Our target is a PX domain-containing protein from Phytophthora infestans, the potato late blight pathogen.

Here is its sequence, which may cover just one domain: MYKVIRQNPSSKHAVARPQWDPVVSLSKIDHVEIHHTRVRDGVVFYKVEVYLKPPTDLPLTHKEPDYVVMRRFSDFDLLRRHAAQHARCEVVGACRYCDRFRWFMLHCYKQPKTIVKLCTSVETRRKILERFLNRMIDLAVADERAALGAPRICQCPGARAIPILVDQFMRKRNVV

The site is mostly helical, with a little strand and some loop around it, and it mixes hydrophobic side chains with charged ones, especially arginine.

Against it, we start with this 63-residue helical minibinder: NNMTFEEIVEWIENLTPEERQQLFAFIKQWDPDFNPETVEDIEDLAQYFGFVLFLMEMEEAAQ

The predicted pose of the binder on its target:
């Protein structure tokens, strides 16, 4: 039994959105890779290499990233924190979008005493952050397209906010 | 099995000096800019450490 959600009379979903659509922007990303860090004034930046999907069915033939963003570890931490804050859907009925984010960001802290004794390599940490970021991008956009075929479409604040947060993290600012 | 955020906060509050140094050294592997003297809120530290724990758990599951 589908319940009519009181619609904004004009919705204006195409007009009211910003000059860019975060989901459309993020949907152009094929994946990211993190292979290097750079130190600038004692600050370590992860070099996030962004690979865009080809505009047609042409294969990805070059091995250079389309652009790069430089991010500190604390930027990744803030991204997760802010996404987690917004993945608290309080709209009537549970939303799959927020549930998938909460599941991904679920607190699974089994052995802190053992973990703090570990010494991880820089390469291992880069791979872990790469996988985290690719997953964040996938989750930010995948539920929007899946919702077109699903029986429920999430219109919660999380589905609006999280794509903006991830897109801002991925945005090429002033070249680096 | 899993610790809650509140349990992580309590665990941090009860660290010995040696355990505290281990925690800081571990965080600095991930964030060399981390300065324990600028930590104003134990809950903020717990969030930060919780992110690192999450990342390590994500890697373990991928193996």

Every structure and outcome here is computed rather than measured, so any of them may be mistaken. A script picks the mutations, and each candidate is built on the running best and compared with it.

We begin with L55M, in the binder's third helix, where the leucine rests against the target's F73, I128, L129 and F132. I'd call L55M a heavy loser for predicted binding, and we keep the starting design. The mutant has no reliable placement on the target, so I have no new contacts to describe. Methionine is hydrophobic too, which suggests that this patch needs leucine's compact, branched shape.

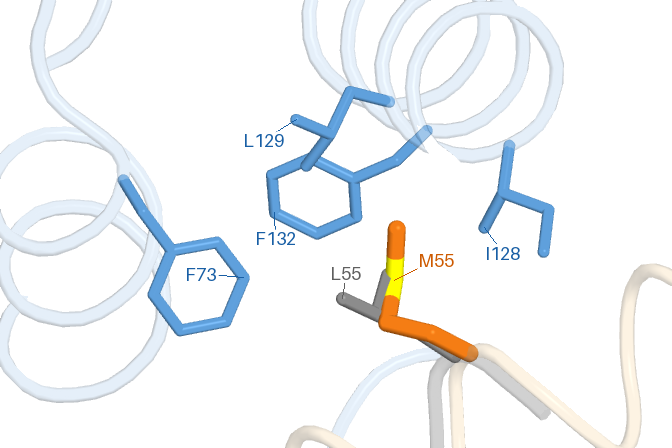
L55M beside target F73, I128, L129 and F132, with the old side chain gray, the new one orange and target residues blue. In every panel, a dashed line is a polar contact in that particular model; the discussion ignores those that don't recur across predictions.

Next door is F54V. This phenylalanine lies against the target's R80, F104, M105 and F132. The computed binding outlook is strongly negative, so F54 stays. Again, the complex is too uncertain to read. My inference is that valine is too short to reach those neighbors and offers no polar interaction in exchange. It is also a poor helix former.

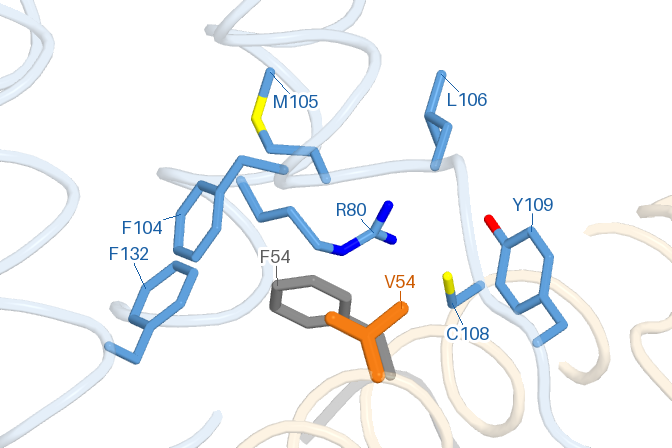
F54V among target R80, F104, M105 and F132.

Now a pair, D33E and E57R. The binder's D33, in a loop, touches target V43 and forms a salt bridge with R72, while its E57, in the third helix, touches target C108 and K110. The double mutant is predicted to bind less avidly than the running best, and we drop it. E33 keeps the aspartate's contacts. R57 lies along target H107, C108 and Y109, hydrogen bonding to the H107 backbone. A positive charge near target K110 may be unwelcome, but I can't separate the two mutations.

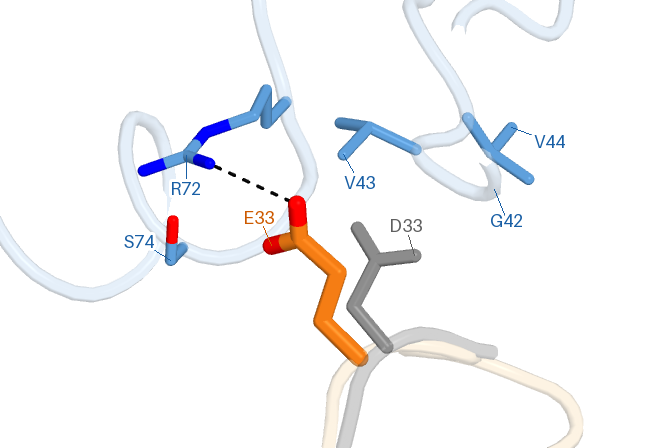
D33E with target V43, V44 and R72.

The next candidate combines M3V and W30V. The binder's M3 pairs its backbone with target Y109 and touches P112. Its W30, in the second helix, sits against target F73, R125 and I128, with a backbone hydrogen bond to Y46. Together, these changes sharply decrease the binder's predicted affinity, and neither is kept. No dependable bound structure emerges. Losing the big indole ring is a plausible cause, though this pair alone can't establish that.

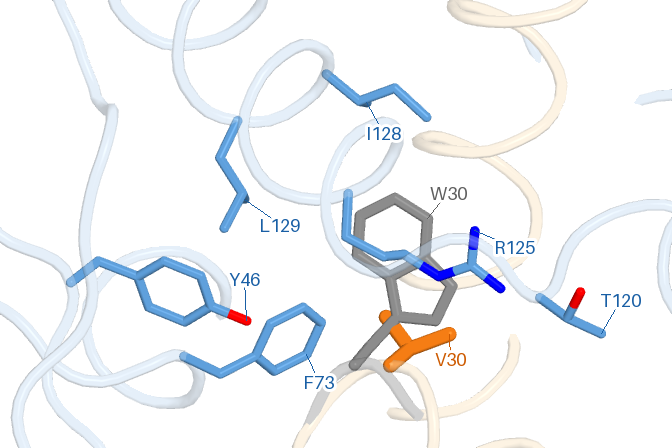
W30V near target Y46, F73, R125 and I128.

Then come D44E and M58E, both in the third helix. D44 holds target R81 through a salt bridge and a backbone hydrogen bond, and M58 touches target F104, I128 and F132. I'd call this pair a predicted loser, so we still have the starting design. E44 finds no lasting partner, and E58 retains only target F104. The cost could come from losing the salt bridge, from putting a charge on a hydrophobic patch, or both.

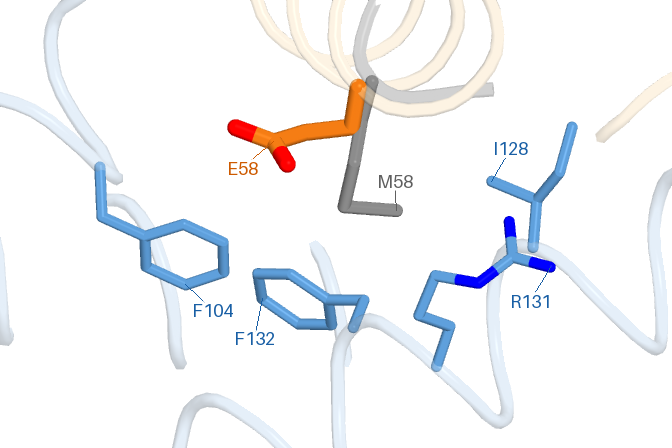
M58E beside target F104, I128, R131 and F132.

Now take I8L with D33N. I8, in the binder's first helix, touches target Y109, and D33, you'll recall, meets target V43 and R72. The computed binding outlook is positive, and this becomes the running best. L8 still touches Y109. N33 gives up the salt bridge, but contacts both V43 and V44 on the target and hydrogen bonds to the V44 backbone. The binder's N1 also gains a backbone pairing with target Q111. The neutral amide may suit that target strand, though the credit belongs to the pair.

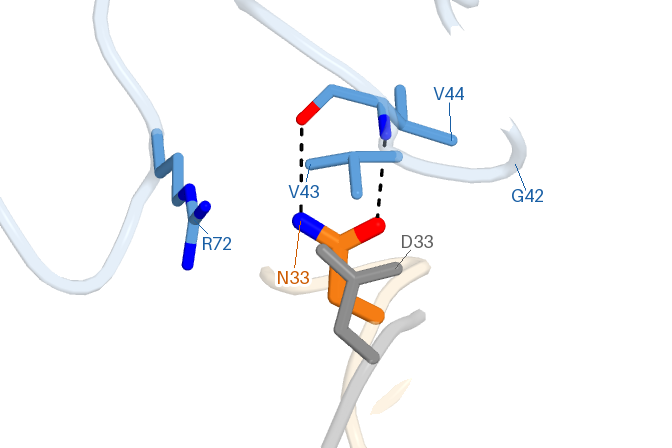
D33N with target G42, V43, V44 and R72.

On that background we try E59Y, in the third helix. The glutamate touches target I128 and at this point forms a salt bridge with R131. The E59Y mutant is expected to bind more avidly than the running best, and takes its place. The tyrosine lies against target T124 and I128. Covering that helix surface with a broad ring probably outweighs a salt bridge that has to compete with water.

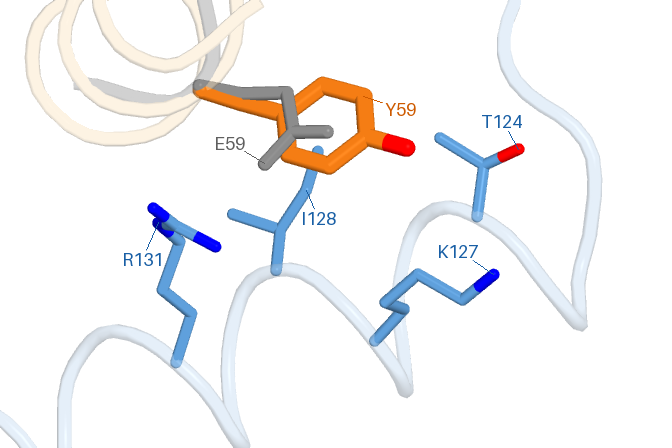
E59Y alongside target T124, K127, I128 and R131.

Over at the binder's N-terminal loop is N2Y, replacing an asparagine that touches target C108. This change leaves predicted affinity essentially unaltered, so we keep N2. The tyrosine spreads across target C108, Y109 and K110. Meanwhile, binder W11 picks up target Q111, and binder F49 loses target P112. Perhaps these shifts cancel out.

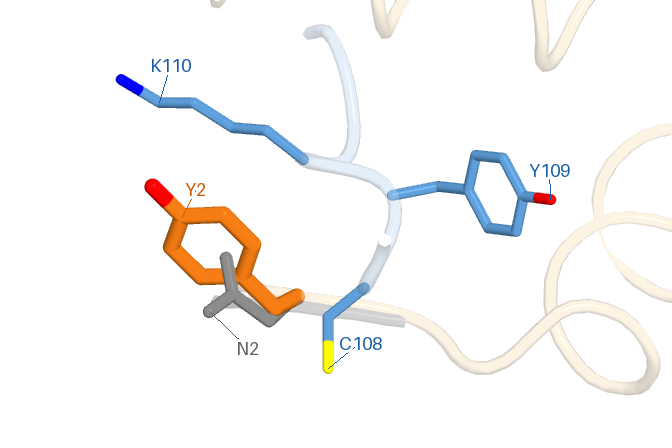
N2Y beside target C108, Y109 and K110.

Next is W30Y. In the running best, the tryptophan contacts target F73, R125, I128 and L129, and its backbone bonds to Y46. I'd call W30Y a loser by a wide margin in predicted binding, and the tryptophan stays. Tyrosine keeps the contacts with Y46, F73 and R125 and adds a hydrogen bond to target T120, but loses I128 and L129. The indole's hydrophobic reach seems to matter, which also fits the earlier candidate carrying valine here.

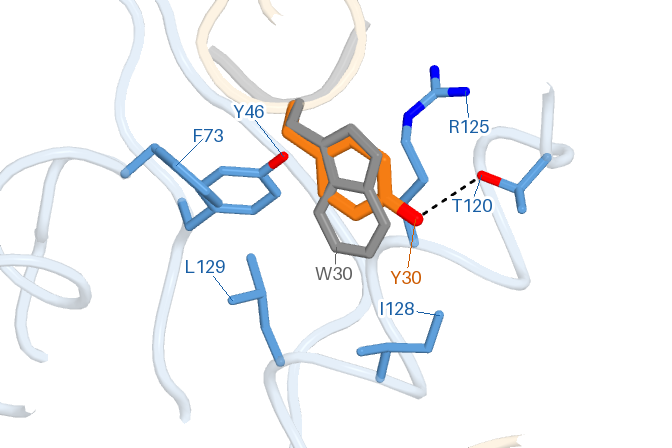
W30Y among target Y46, F73, T120, R125, I128 and L129.

Now M3V comes with E60Q. The binder's M3 pairs its backbone with target Y109 and touches Q111, while its E60, in the third helix, has no regular partner. The predicted binding outlook is neutral, and we adopt neither. V3 keeps the backbone bond and leans on Y109, Q60 just grazes target I115 and L118, and binder L8 gains target P112. A backbone bond can plausibly survive a side-chain swap. That points toward W30V as the trouble in the earlier pair, although the background differs.

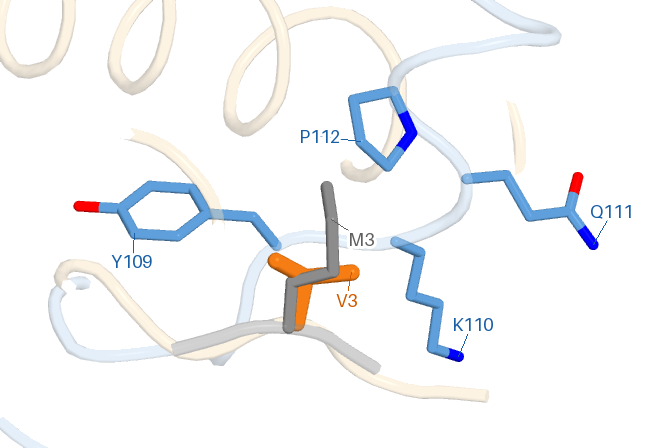
M3V along target Y109, K110, Q111 and P112.

Let's turn to F51L, in the third helix. The ring here touches the target's F73, F76, D77, R80 and F132. The F51L mutant is predicted to bind far less avidly than the running best, so we set it aside. Its position on the target is too uncertain to yield contacts. Leucine may fail to reproduce the flat ring's fit while offering nothing to the charged D77 and R80.

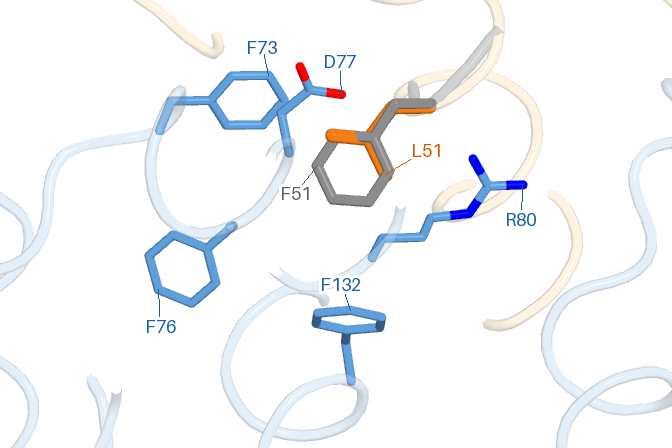
F51L among target F73, F76, D77, R80 and F132.

One residue along is V52I, where the valine touches target F73. Within the binder, this change increases modelled affinity, and we carry it forward. Isoleucine touches the same F73, and binder Y59 gains contact with target R131. The extra carbon may make the fit snugger or settle the helix, though the contacts alone don't tell us which.

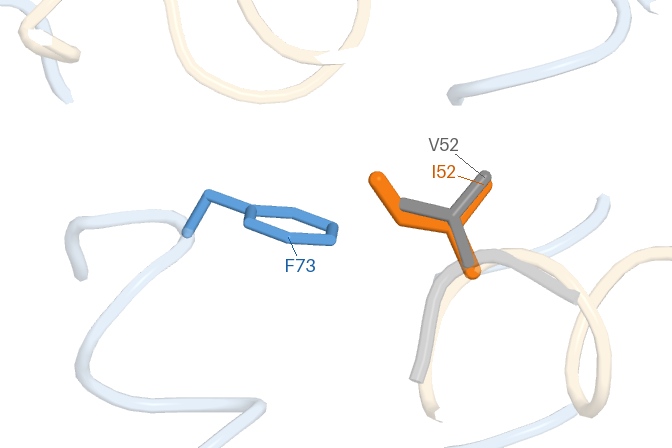
V52I next to target F73.

With I52 in place, N2Y comes up again, the asparagine still touching target C108. I'd call it neutral for predicted binding, and the running best stands. Tyrosine once more covers target C108, Y109 and K110, while this time binder E57 loses K110. Extra contact at this edge apparently buys little.

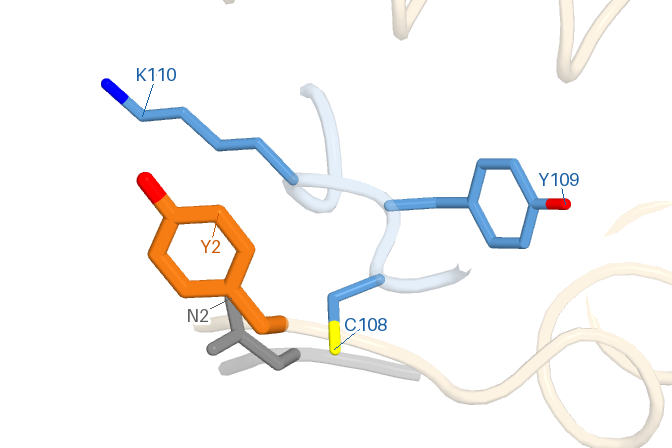
N2Y in the I52 background, with target C108, Y109 and K110.

Consider M56I, in the third helix, where methionine now rests on target L118. The computed binding outlook is neutral, so M56 remains. Isoleucine only brushes L118, which suggests that close contact here contributes little.

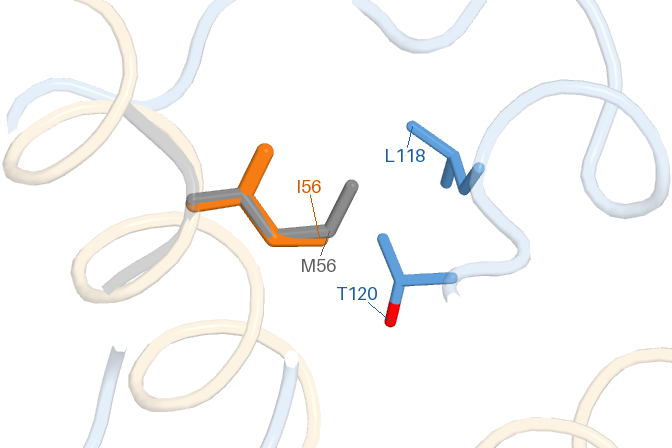
M56I near target L118 and T120.

In the second helix we have Q22E, at a glutamine touching target I115. The Q22E mutant is expected to bind much as the running best does, and isn't kept. Glutamate touches I115 too, so this contact probably depends more on size than on charge.

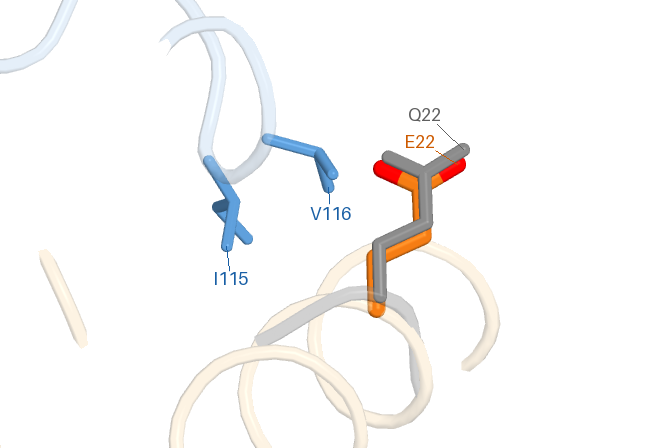
Q22E beside target I115 and V116.

E6D shortens a glutamate in the first helix that makes no sustained contact with the target. This change does not appreciably alter the binder's predicted affinity, and E6 stays. Aspartate is likewise out of contact and carries the same charge, so the target presumably sees little difference.

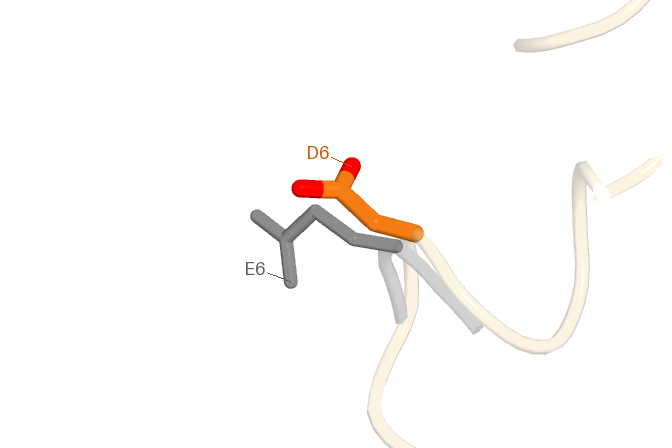
E6D, with no target residue close enough to draw.

Now F51T, replacing the ring that lies against target F73, F76, D77, R80 and F132. I'd call F51T neutral for predicted binding, and we keep the phenylalanine. Threonine loses the aromatic neighbors but touches and hydrogen bonds to D77 and R80, while binder M58 loses target I128. Those hydrogen bonds, which leucine's side chain cannot make, may compensate for the ring. Be careful, though: this background has I52 and the leucine candidate has V52.

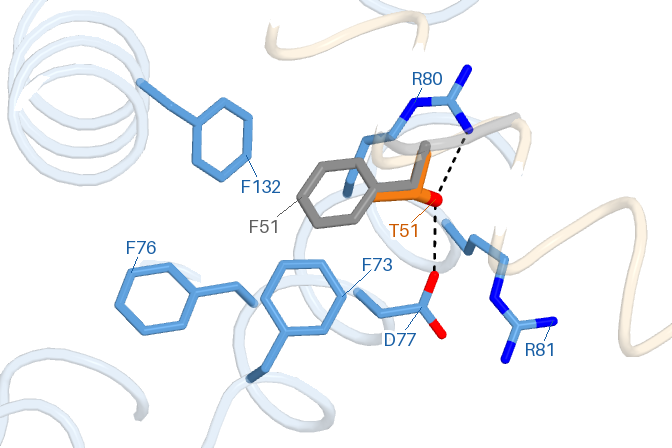
F51T with target F73, F76, D77, R80 and F132.

Then F54Q, at the ring touching target R80, F104, M105 and F132. The predicted binding outlook is neutral, leaving the running best unchanged. Glutamine hydrogen bonds to the backbone of target F104, binder Q47 gains a hydrogen bond to target R80, and binder M58 loses target I128. Unlike valine, glutamine may have the length and polarity to make up for lost packing, although the mutations adopted since F54V could also cushion it.

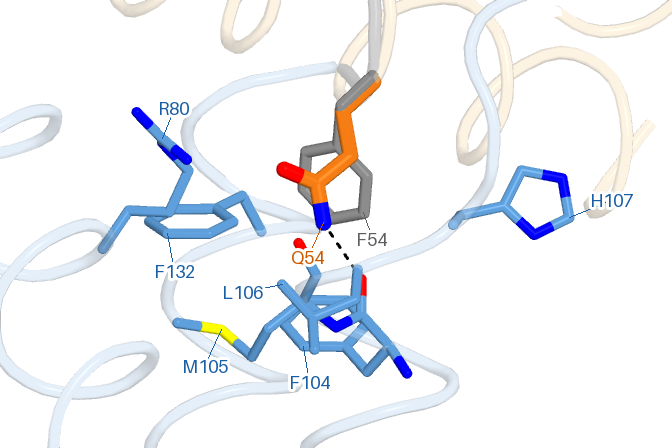
F54Q among target R80, F104, M105 and F132.

We come to E57M, in the third helix, where glutamate touches target K110. The E57M mutant is expected to bind about as well as the running best, so E57 stays. Methionine touches target C108 and K110, binder N2 gains target Y109, and binder E60 forms a salt bridge with K110. That neighboring glutamate may take over the job of balancing the lysine's charge.

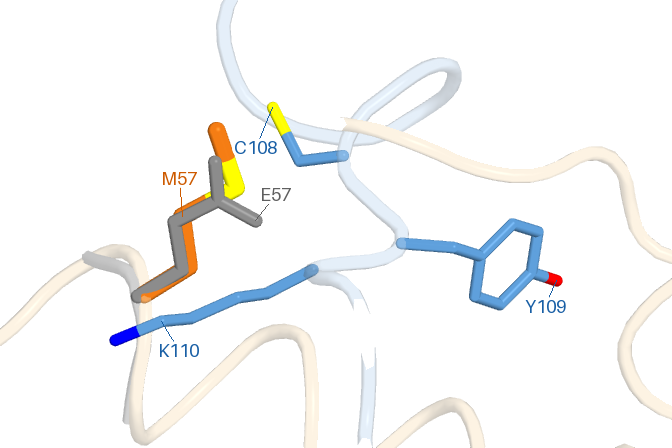
E57M beside target C108, Y109 and K110.

The overall best, then, carries I8L, D33N, V52I and E59Y. It is predicted to bind far better than the starting design, with a confidently modelled interface.

Here is its sequence: NNMTFEELVEWIENLTPEERQQLFAFIKQWDPNFNPETVEDIEDLAQYFGFILFLMEMYEAAQ

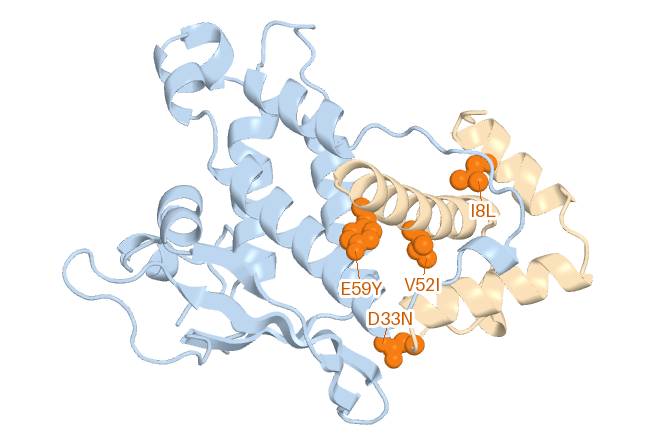
The final complex, with the target pale blue, the binder pale orange and the side chains that differ from the start as orange spheres.

So what does this target want? The predictions favor a closely fitted hydrophobic center against its F73, I128 and F132. On the binder, that means tryptophan at 30, leucine at 55 and isoleucine at 52, with tyrosine at 59 extending the cover toward target T124 and R131. They also favor asparagine at 33 and leucine at 8, taken together, facing the target's V44 strand and Y109 loop respectively.

Binder positions 51 and 54 are well served by phenylalanine, though in the final background threonine at 51 or glutamine at 54, each making hydrogen bonds, does about as well. The substitutions tried at 2, 6, 22 and 56 make little predicted difference.

What the predictions steer us away from is a smaller side chain at binder position 30, methionine at 55, and trading the ring at 51 or 54 for a smaller, purely hydrophobic group. They also disfavor D33E with E57R, and D44E with M58E. At the center of this site, even a conservative-looking swap can carry a large predicted cost, so check its shape as carefully as its chemistry.